# A nanobody against AcrIIC3: reading the interface

How does a protein grip a surface that mixes aromatic rings, charged side chains and exposed backbone? Rings invite close nonpolar contact, while polar groups need new partners to replace the water they lose. That is the problem posed by this site on the anti-CRISPR protein AcrIIC3.

The target sequence: MSMKEHTKISPDTRRKVRKRDKDCCILCGRPWYLECAHYISRAQGGMGIPENLVMLCRDCHFKYDNGGYREEFKKYIRDYLNSTYKNWDEKKLVYDKYSWVGGSDED

The starting nanobody: EVQLVESGGGLVQPGGSLRLSCVGSGRTYDIIQMGWYRQAPGQEPEFLARISKNGVALYADSVKGRFTISRDLAKSTVYLQMDYLKPEDTAVYYCNALVRDESGPAWGQGTQVTVSS

Co-folded model of the target and the binder:
């Protein structure tokens, strides 16, 4: 399996995250133009799992990915996810291709 | 369930200060995050500030540097310190909380803030 597949968000995962986050942007509370956003980006190997995902409105998602607000928003999102899951570990959110067993058919 | 009660609103002159309080009761341990919003007549509600369970604060650009959110865990209370108030800050101010295992946020009744000379 590739990094693209491990970082992709399944429909079931998207539904879980939307329900967890009460159909609202967790940063501003806006209930429209919602997107399911990676805490650790796909480009950095962030997996498409609920522990790495939050609902953000389009504006907050853009600011997180592309604006000067990234560190401020990251701090809040990290605390939100860490408060939501008991054994949340930021280091376990990144796809690690070296964890694959079998050696011969590595994807 | 969680009940929220805002207080501290009132009439203040431009440049003045107010401190809003939001006292929570009920299942306060289950509160995930608390926030402040405001709404002026004919406008959409505006996010102002939010504080996480562990005290991490986030502010809207419109109020950064003038408003400060804080909390007192022993009193289950969140505060909004509002400094350098402008007529544009006139609105009803609402506290809300996201509560574990509830379908939507709990809201207070709102407190009126009027900034006028």
């Amino acid at each position: 399996m590739s990094m693209k597949e491990h970082t992709k968000i399944s429909p079931d995962t998207r539904r879980k995250v939307r329900k967890r986050d009460k159909d609202c942007c967790i940063l501003c509370g806006r209930p429209w133009y919602l997107e399911c956003a990676h805490y650790i980006s796909r480009a950095q190997g962030g997996m498409g799992i609920p522990e790495n995902l939050v609902m953000l409105c389009r504006d907050c998602h853009f600011k997180y990915d592309n604006g000067g607000y990234r560190e401020e928003f990251k701090k809040y999102i990290r605390d939100y996810l860490n408060s939501t899951y008991k054994n949340w570990d930021e280091k376990k959110l990144v796809y690690d291709k070296y964890s694959w067993v079998g050696g011969s058919d590595e994807d | 369930e969680v009940q929220l009660v805002e207080s501290g609103g009132g009439l203040v002159q431009p440049g003045g200060s107010l401190r809003l309080s939001c006292v929570g009761s009920g299942r306060t341990y289950d509160i995930i995050q608390m926030g402040w919003y405001r709404q002026a007549p004919g406008q959409e509600p505006e996010f102002l500030a939010r504080i996480s369970k562990n005290g991490v604060a986030l502010y809207a650009d419109s109020v950064k540097g003038r408003f400060t959110i804080s909390r007192d865990l022993a009193k289950s209370t969140v505060y909004l310190q509002m400094d350098y108030l402008k007529p544009e800050d006139t609105a009803v101010y609402y506290c809300n909380a996201l509560v574990r295992d509830e379908s939507g946020p709990a809201w207070g009744q709102g407190t009126q803030v009027t900034v006028s000379s």

Residues are numbered sequentially along each chain, without an antibody numbering scheme. All structures and binding effects here are computed, and none is measured. Each design alters the template, meaning the best design so far, and is compared with it.

## CDR2 and its neighbors

We begin with p.Arg50Phe, p.Ser52Phe and p.Ser103Tyr. The binder's Arg50 hydrogen-bonds to the backbone of target Leu27, Ser52 bonds to target Asp79, and both lie against target Tyr76. In CDR3, Ser103 grazes target Lys22. Predicted affinity decreases sharply, and we keep the template. No reliable binding geometry emerges, perhaps because the phenylalanines add bulk and cannot make those hydrogen bonds.

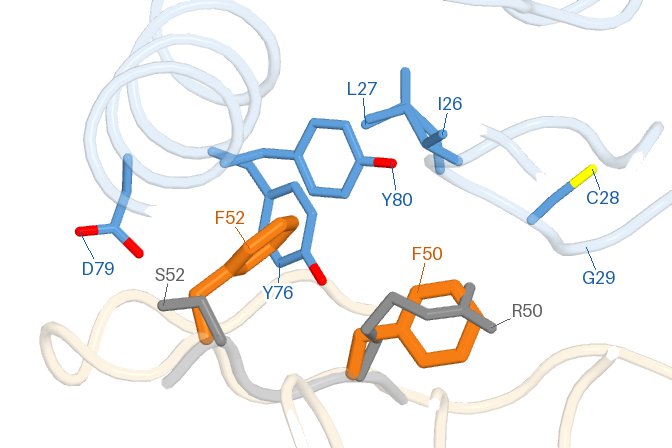
Changes p.Arg50Phe and p.Ser52Phe, laid onto the template's pose, with old side chains in gray, new ones in orange and target residues, including Leu27, Tyr76 and Asp79, in blue. The close-ups each come from a single predicted structure, whose polar contacts are dashed; only those that persist from model to model count as bonds in the text.

Next come p.Arg50Asn, p.Tyr59Lys and p.Leu98Gln. Besides Arg50's reach to the target backbone, these involve Tyr59, which brushes target Glu72, and Leu98, which rests on target Lys22. The set is computed to be highly unfavorable. The complex is too uncertain to inspect, though asparagine may be too short to replace arginine.

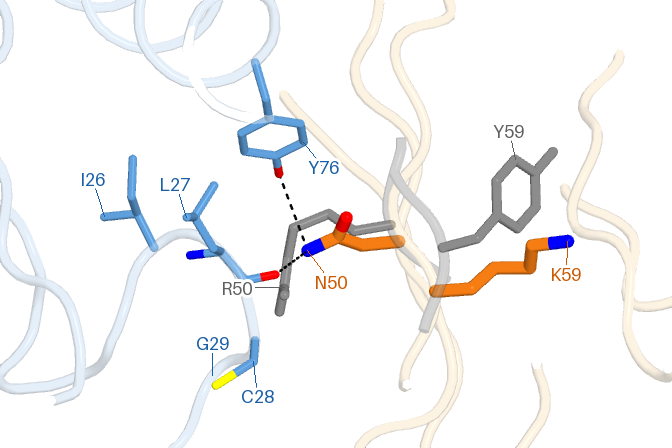
Changes p.Arg50Asn and p.Tyr59Lys, with target Ile26 to Gly29 and Tyr76.

Now consider p.Ser52Thr alone, at the serine that meets target Tyr76 and Asp79. Predicted affinity is essentially unchanged, so the template stays. Threonine keeps the hydrogen bond and adds contact with Asp79, while Arg50 loses its bond to target Leu27. Gain and loss may cancel.

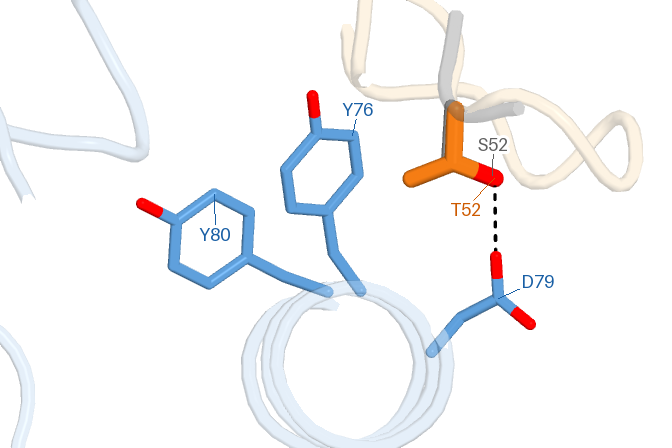
Change p.Ser52Thr, with target Tyr76, Asp79 and Tyr80.

We turn to p.Asn54His, p.Leu58Ser and p.Ser103Glu. Asn54 hydrogen-bonds to target Asp79, Leu58 nestles among target Leu27, Glu72, Phe73 and Tyr76, and Ser103 is peripheral. Computed binding goes down steeply, with no dependable placement of the nanobody. Putting a small polar serine into that largely hydrophobic patch is a plausible cause, but it is not tested separately.

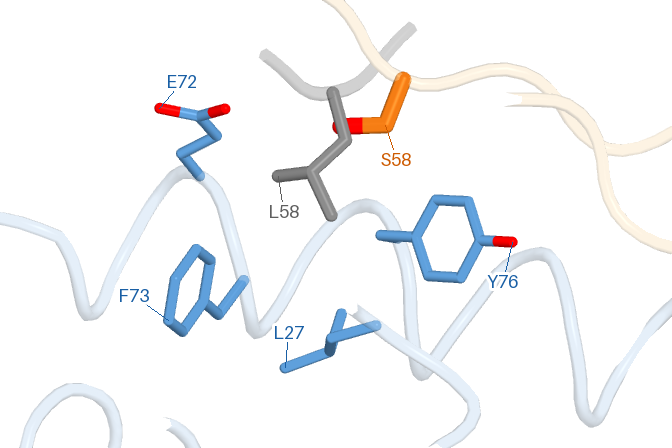
Change p.Leu58Ser, with target Leu27, Glu72, Phe73 and Tyr76.

Another design combines p.Arg50Asn, p.Asn54Asp and p.Ser103Arg, replacing the partners of target Leu27 and Asp79 and the serine near target Lys22. This is predicted to weaken binding greatly. Without a trustworthy structure, we can only suspect the shortened residue 50 and repulsion from like charges placed near Asp79 and Lys22.

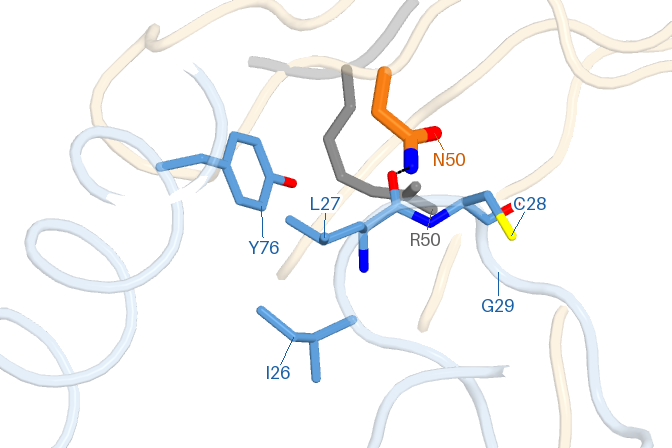
Change p.Arg50Asn, with target Ile26 to Gly29 and Tyr76.

Take p.Gln33Met, p.Arg50Ile and p.Val56Gln. Gln33, in CDR1, hydrogen-bonds to target Tyr76, Arg50 adjoins the same ring, and Val56 covers target Lys75, Tyr76 and Asp79. The modelled interface deteriorates severely, leaving no clear arrangement. All three changes disturb the surroundings of Tyr76, which may need both polar partners and nonpolar cover.

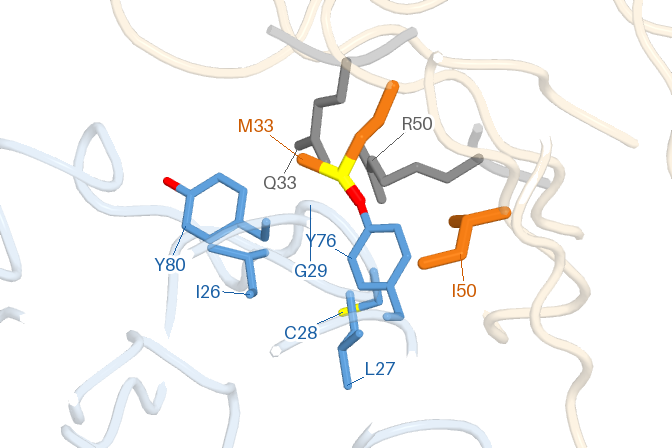
Changes p.Arg50Ile and p.Gln33Met, with target Ile26 to Gly29, Tyr76 and Tyr80.

With p.Ser52Tyr, only the serine beside target Tyr76 and Asp79 changes. Predicted affinity decreases dramatically, and the binding mode becomes uncertain. Tyrosine still offers a hydroxyl, but at the end of a large ring, so the likely problem is space.

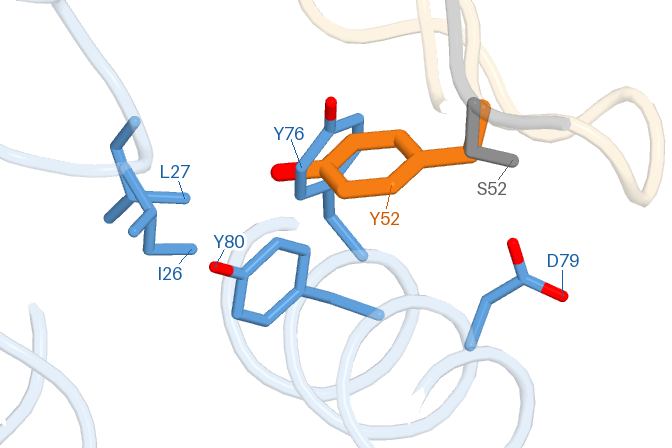
Change p.Ser52Tyr, laid onto the template's pose, with target Tyr76, Asp79 and Tyr80.

## The CDR3 edge and the CDR2 strands

What about p.Ser103Thr, where serine only skims target Lys22? Computed binding holds about level, and the change is not kept. Threonine's contact is just as faint, suggesting that its extra methyl group finds nothing to engage.

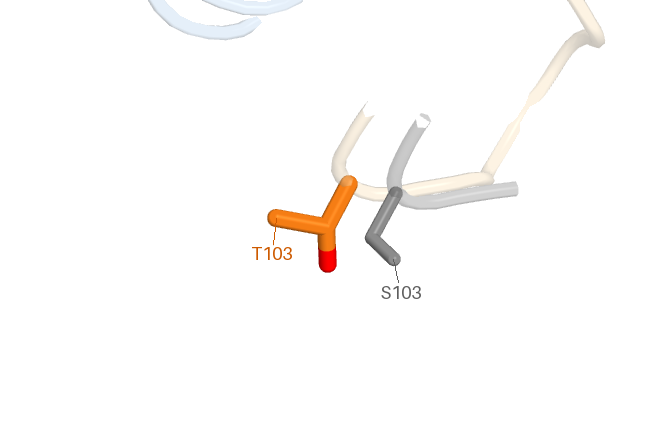
Change p.Ser103Thr, with no target residue near enough to draw.

Then we have p.Arg50Ser, p.Tyr59Val and p.Ser103Ala. Arg50 engages target Leu27 and Tyr76, while the others lie lightly against target Glu72 and Lys22. The combination is predicted to weaken binding substantially. Ser50 hydrogen-bonds to Tyr76 but does not reach Leu27, and Val59 and Ala103 remain marginal. Elsewhere, Gln33 and Tyr37 bond to the backbone of target Ile26 and Gly29, and Pro105 meets target Cys24. These gains apparently cannot make up for what is removed, most plausibly the arginine.

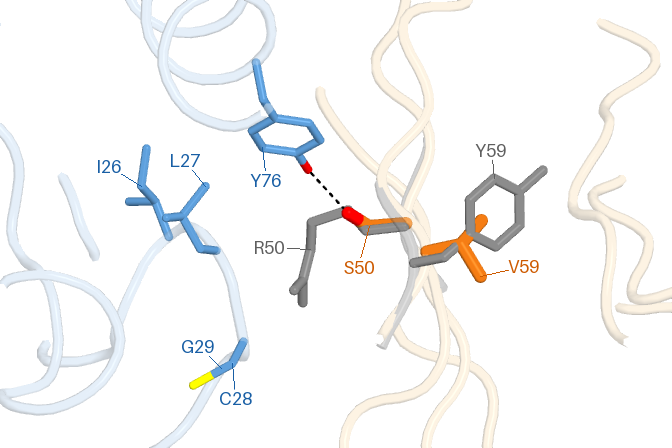
Changes p.Arg50Ser and p.Tyr59Val, with target Ile26 to Gly29 and Tyr76.

## The CDR2 turn

Change p.Asn54Gly removes a side chain that touches and hydrogen-bonds to target Asp79. The modelled interface improves, and this becomes the template. Gly54 bonds to Asp79 through its backbone, and neighboring Lys53 now contacts target Ser83. Glycine's flexibility probably lets the turn settle against the helix.

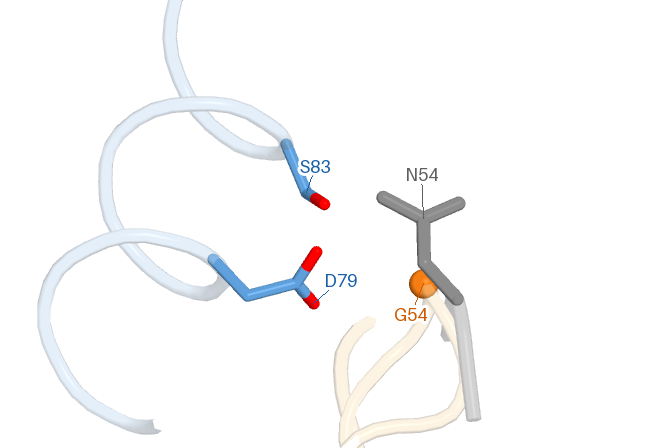
Change p.Asn54Gly, with target Asp79 and Ser83.

Next door, p.Gly55Val replaces a glycine in glancing contact with target Asp79. Computed binding goes down, so Gly55 stays. Valine makes no lasting target contact, and its branched side chain may strain the turn.

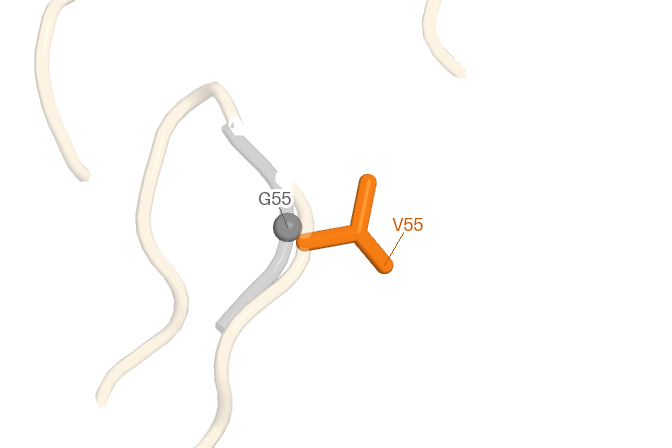
Change p.Gly55Val, with no target residue near enough to draw.

## Across the three CDRs

Now p.Ser52Thr returns, with p.Leu98Gln and p.Pro105Tyr. Ser52 sits against target Tyr76 and Asp79, Leu98 leans on target Lys22, and Pro105 has no stable partner. Predicted affinity increases, and all three enter the template.

Thr52 keeps the Asp79 bond and also touches target Tyr80. Gln98 retains contact with Lys22 and hydrogen-bonds to Tyr80 and the backbone of target Arg20, while Tyr105 covers target Lys22 and Cys24. Arg50 trades its Leu27 bond for contact with target Ile26, and Lys53 leaves target Ser83. Threonine alone made little difference earlier, so CDR3 may supply the gain. Gln98 also appeared in a design with far lower predicted affinity, a reminder that a change's companions matter.

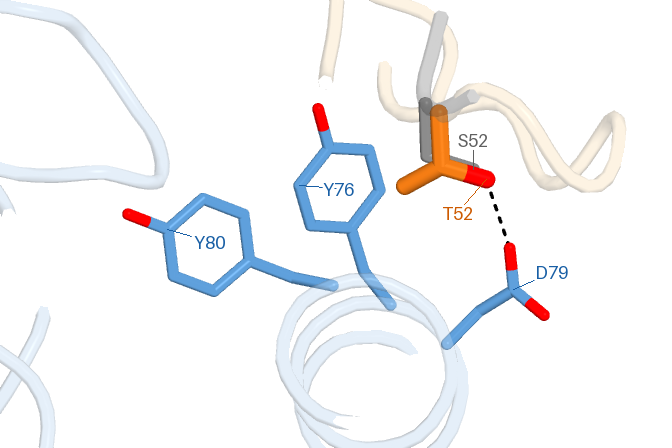
Change p.Ser52Thr, with target Tyr76, Asp79 and Tyr80.

On this template we try p.Gln33Asn, p.Arg50Lys and p.Thr52Ile. Gln33 meets target Tyr76 and Tyr80, Arg50 now bonds to the backbone of target Ile26, and Thr52 bonds to target Asp79. Together they are computed to be strongly unfavorable, and no convincing complex forms. Each looks modest, yet asparagine is shorter, lysine has fewer hydrogen-bond donors, and isoleucine lacks a hydroxyl. Any of these losses could matter.

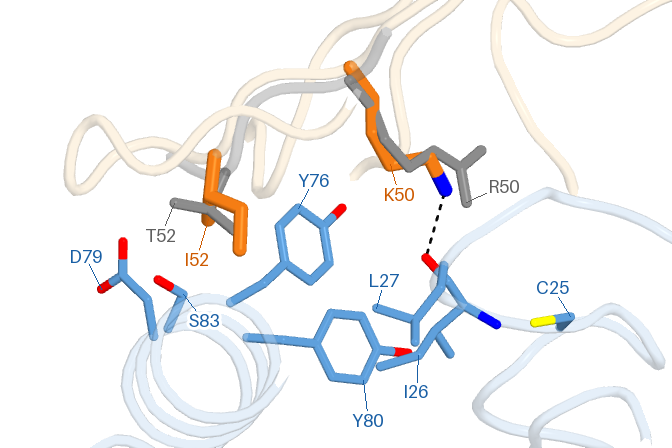
Changes p.Arg50Lys and p.Thr52Ile, with target residues including Ile26, Tyr76 and Asp79.

Consider p.Thr52Trp, p.Asp101Glu and p.Tyr105Phe. Thr52 is tucked against target Tyr76, Asp79 and Tyr80, Asp101 grazes target Lys22, and Tyr105 lies over Lys22 and target Cys24. Predicted affinity decreases steeply, with the nanobody's position unresolved. Crowding by tryptophan would fit what tyrosine alone does at position 52.

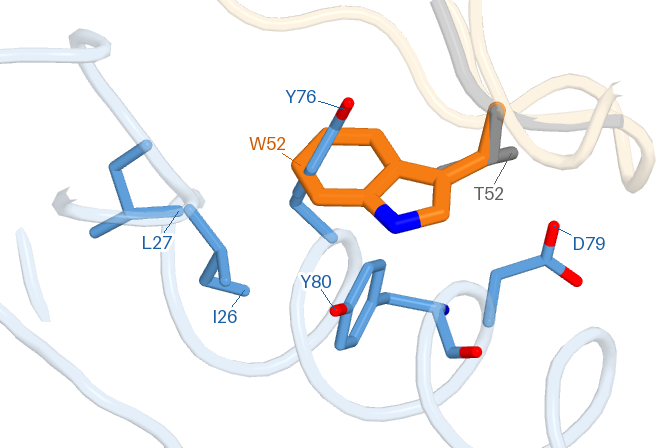
Change p.Thr52Trp, laid onto the template's pose, with target Tyr76, Asp79 and Tyr80.

Here are p.Ile32Ala, p.Gly54Asp and p.Ala57Thr. Ile32 rests on target Tyr80, the Gly54 backbone bonds to target Asp79, and Ala57 brushes target Tyr76. The modelled interface deteriorates badly. Ala32 loses contact, Asp54 brings negative charge close to Asp79, and Thr57 stays marginal. Gln33 gains a bond to the backbone of target Ile26, but Arg50 loses its snug contact there and Gln98 its bond to target Arg20. Repulsion and lost nonpolar contact probably both contribute.

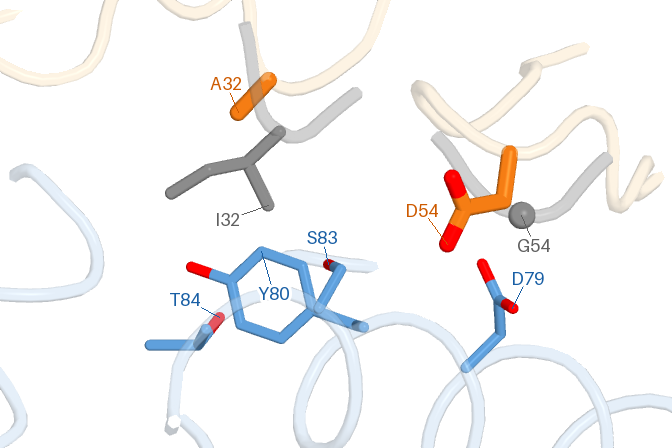
Changes p.Gly54Asp and p.Ile32Ala, with target Asp79, Tyr80, Ser83 and Thr84.

Within CDR3, we make p.Val99Ser, p.Ser103Pro and p.Gly104Arg. Val99 and Gly104 skim target Lys22, and Ser103 has no persistent contact. This is predicted to strengthen binding, and the template takes all three. Ser99 and the unchanged Arg100 now hydrogen-bond to Lys22 through their backbones, while Pro103 and Arg104 hardly meet it. The benefit may come from reshaping the loop, though no single change can claim it.

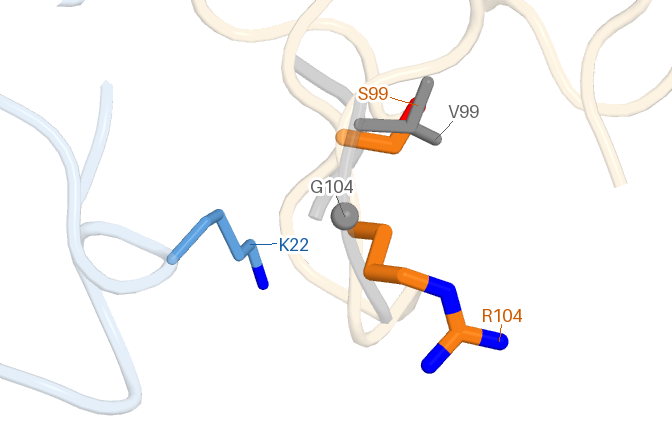
Changes p.Val99Ser and p.Gly104Arg, with target Lys22.

## The whole interface

That last design is the best overall, with a confidently modelled interface and much stronger predicted binding than the start. It carries p.Ser52Thr, p.Asn54Gly, p.Leu98Gln, p.Val99Ser, p.Ser103Pro, p.Gly104Arg and p.Pro105Tyr.

Its sequence: EVQLVESGGGLVQPGGSLRLSCVGSGRTYDIIQMGWYRQAPGQEPEFLARITKGGVALYADSVKGRFTISRDLAKSTVYLQMDYLKPEDTAVYYCNAQSRDEPRYAWGQGTQVTVSS

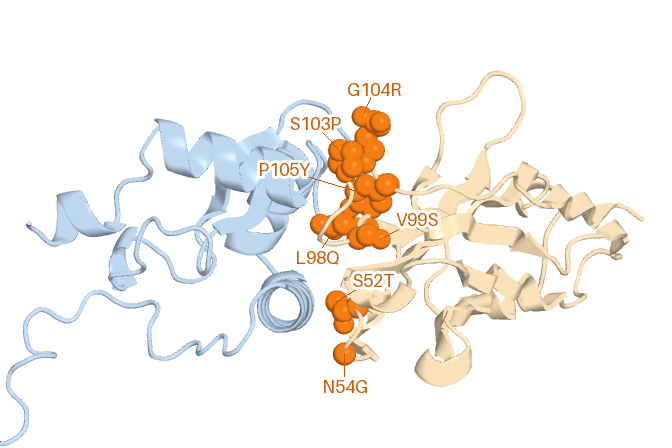
The final complex, with the target in pale blue, the binder in pale orange and side chains that differ from the start as orange spheres.

So what does this target want? Along its helix, the predictions favor nonpolar cover from the binder's Ile32, Val56 and Leu58, with Gln33 bonding to target Tyr76. Target Asp79 is best served by a small hydroxyl-bearing residue at binder position 52 and glycines at 54 and 55.

At the target's loop, they favor keeping Arg50, which finally bonds to the backbone of target Cys25 and Ile26. Every design replacing it fares far worse in the calculations, although none replaces it alone. In CDR3, they favor a polar Gln98 bridging target Arg20 and Tyr80, an aromatic Tyr105, and backbone oxygens available to target Lys22.

The framework supports this fit, untested by any change: Tyr37 and Phe47 meet target Cys28, Asp61 bonds to target Tyr69, and Lys64 forms a salt bridge with target Glu72. The predictions argue against rings at binder position 52, valine at 55, and negative charge beside the target's Asp79.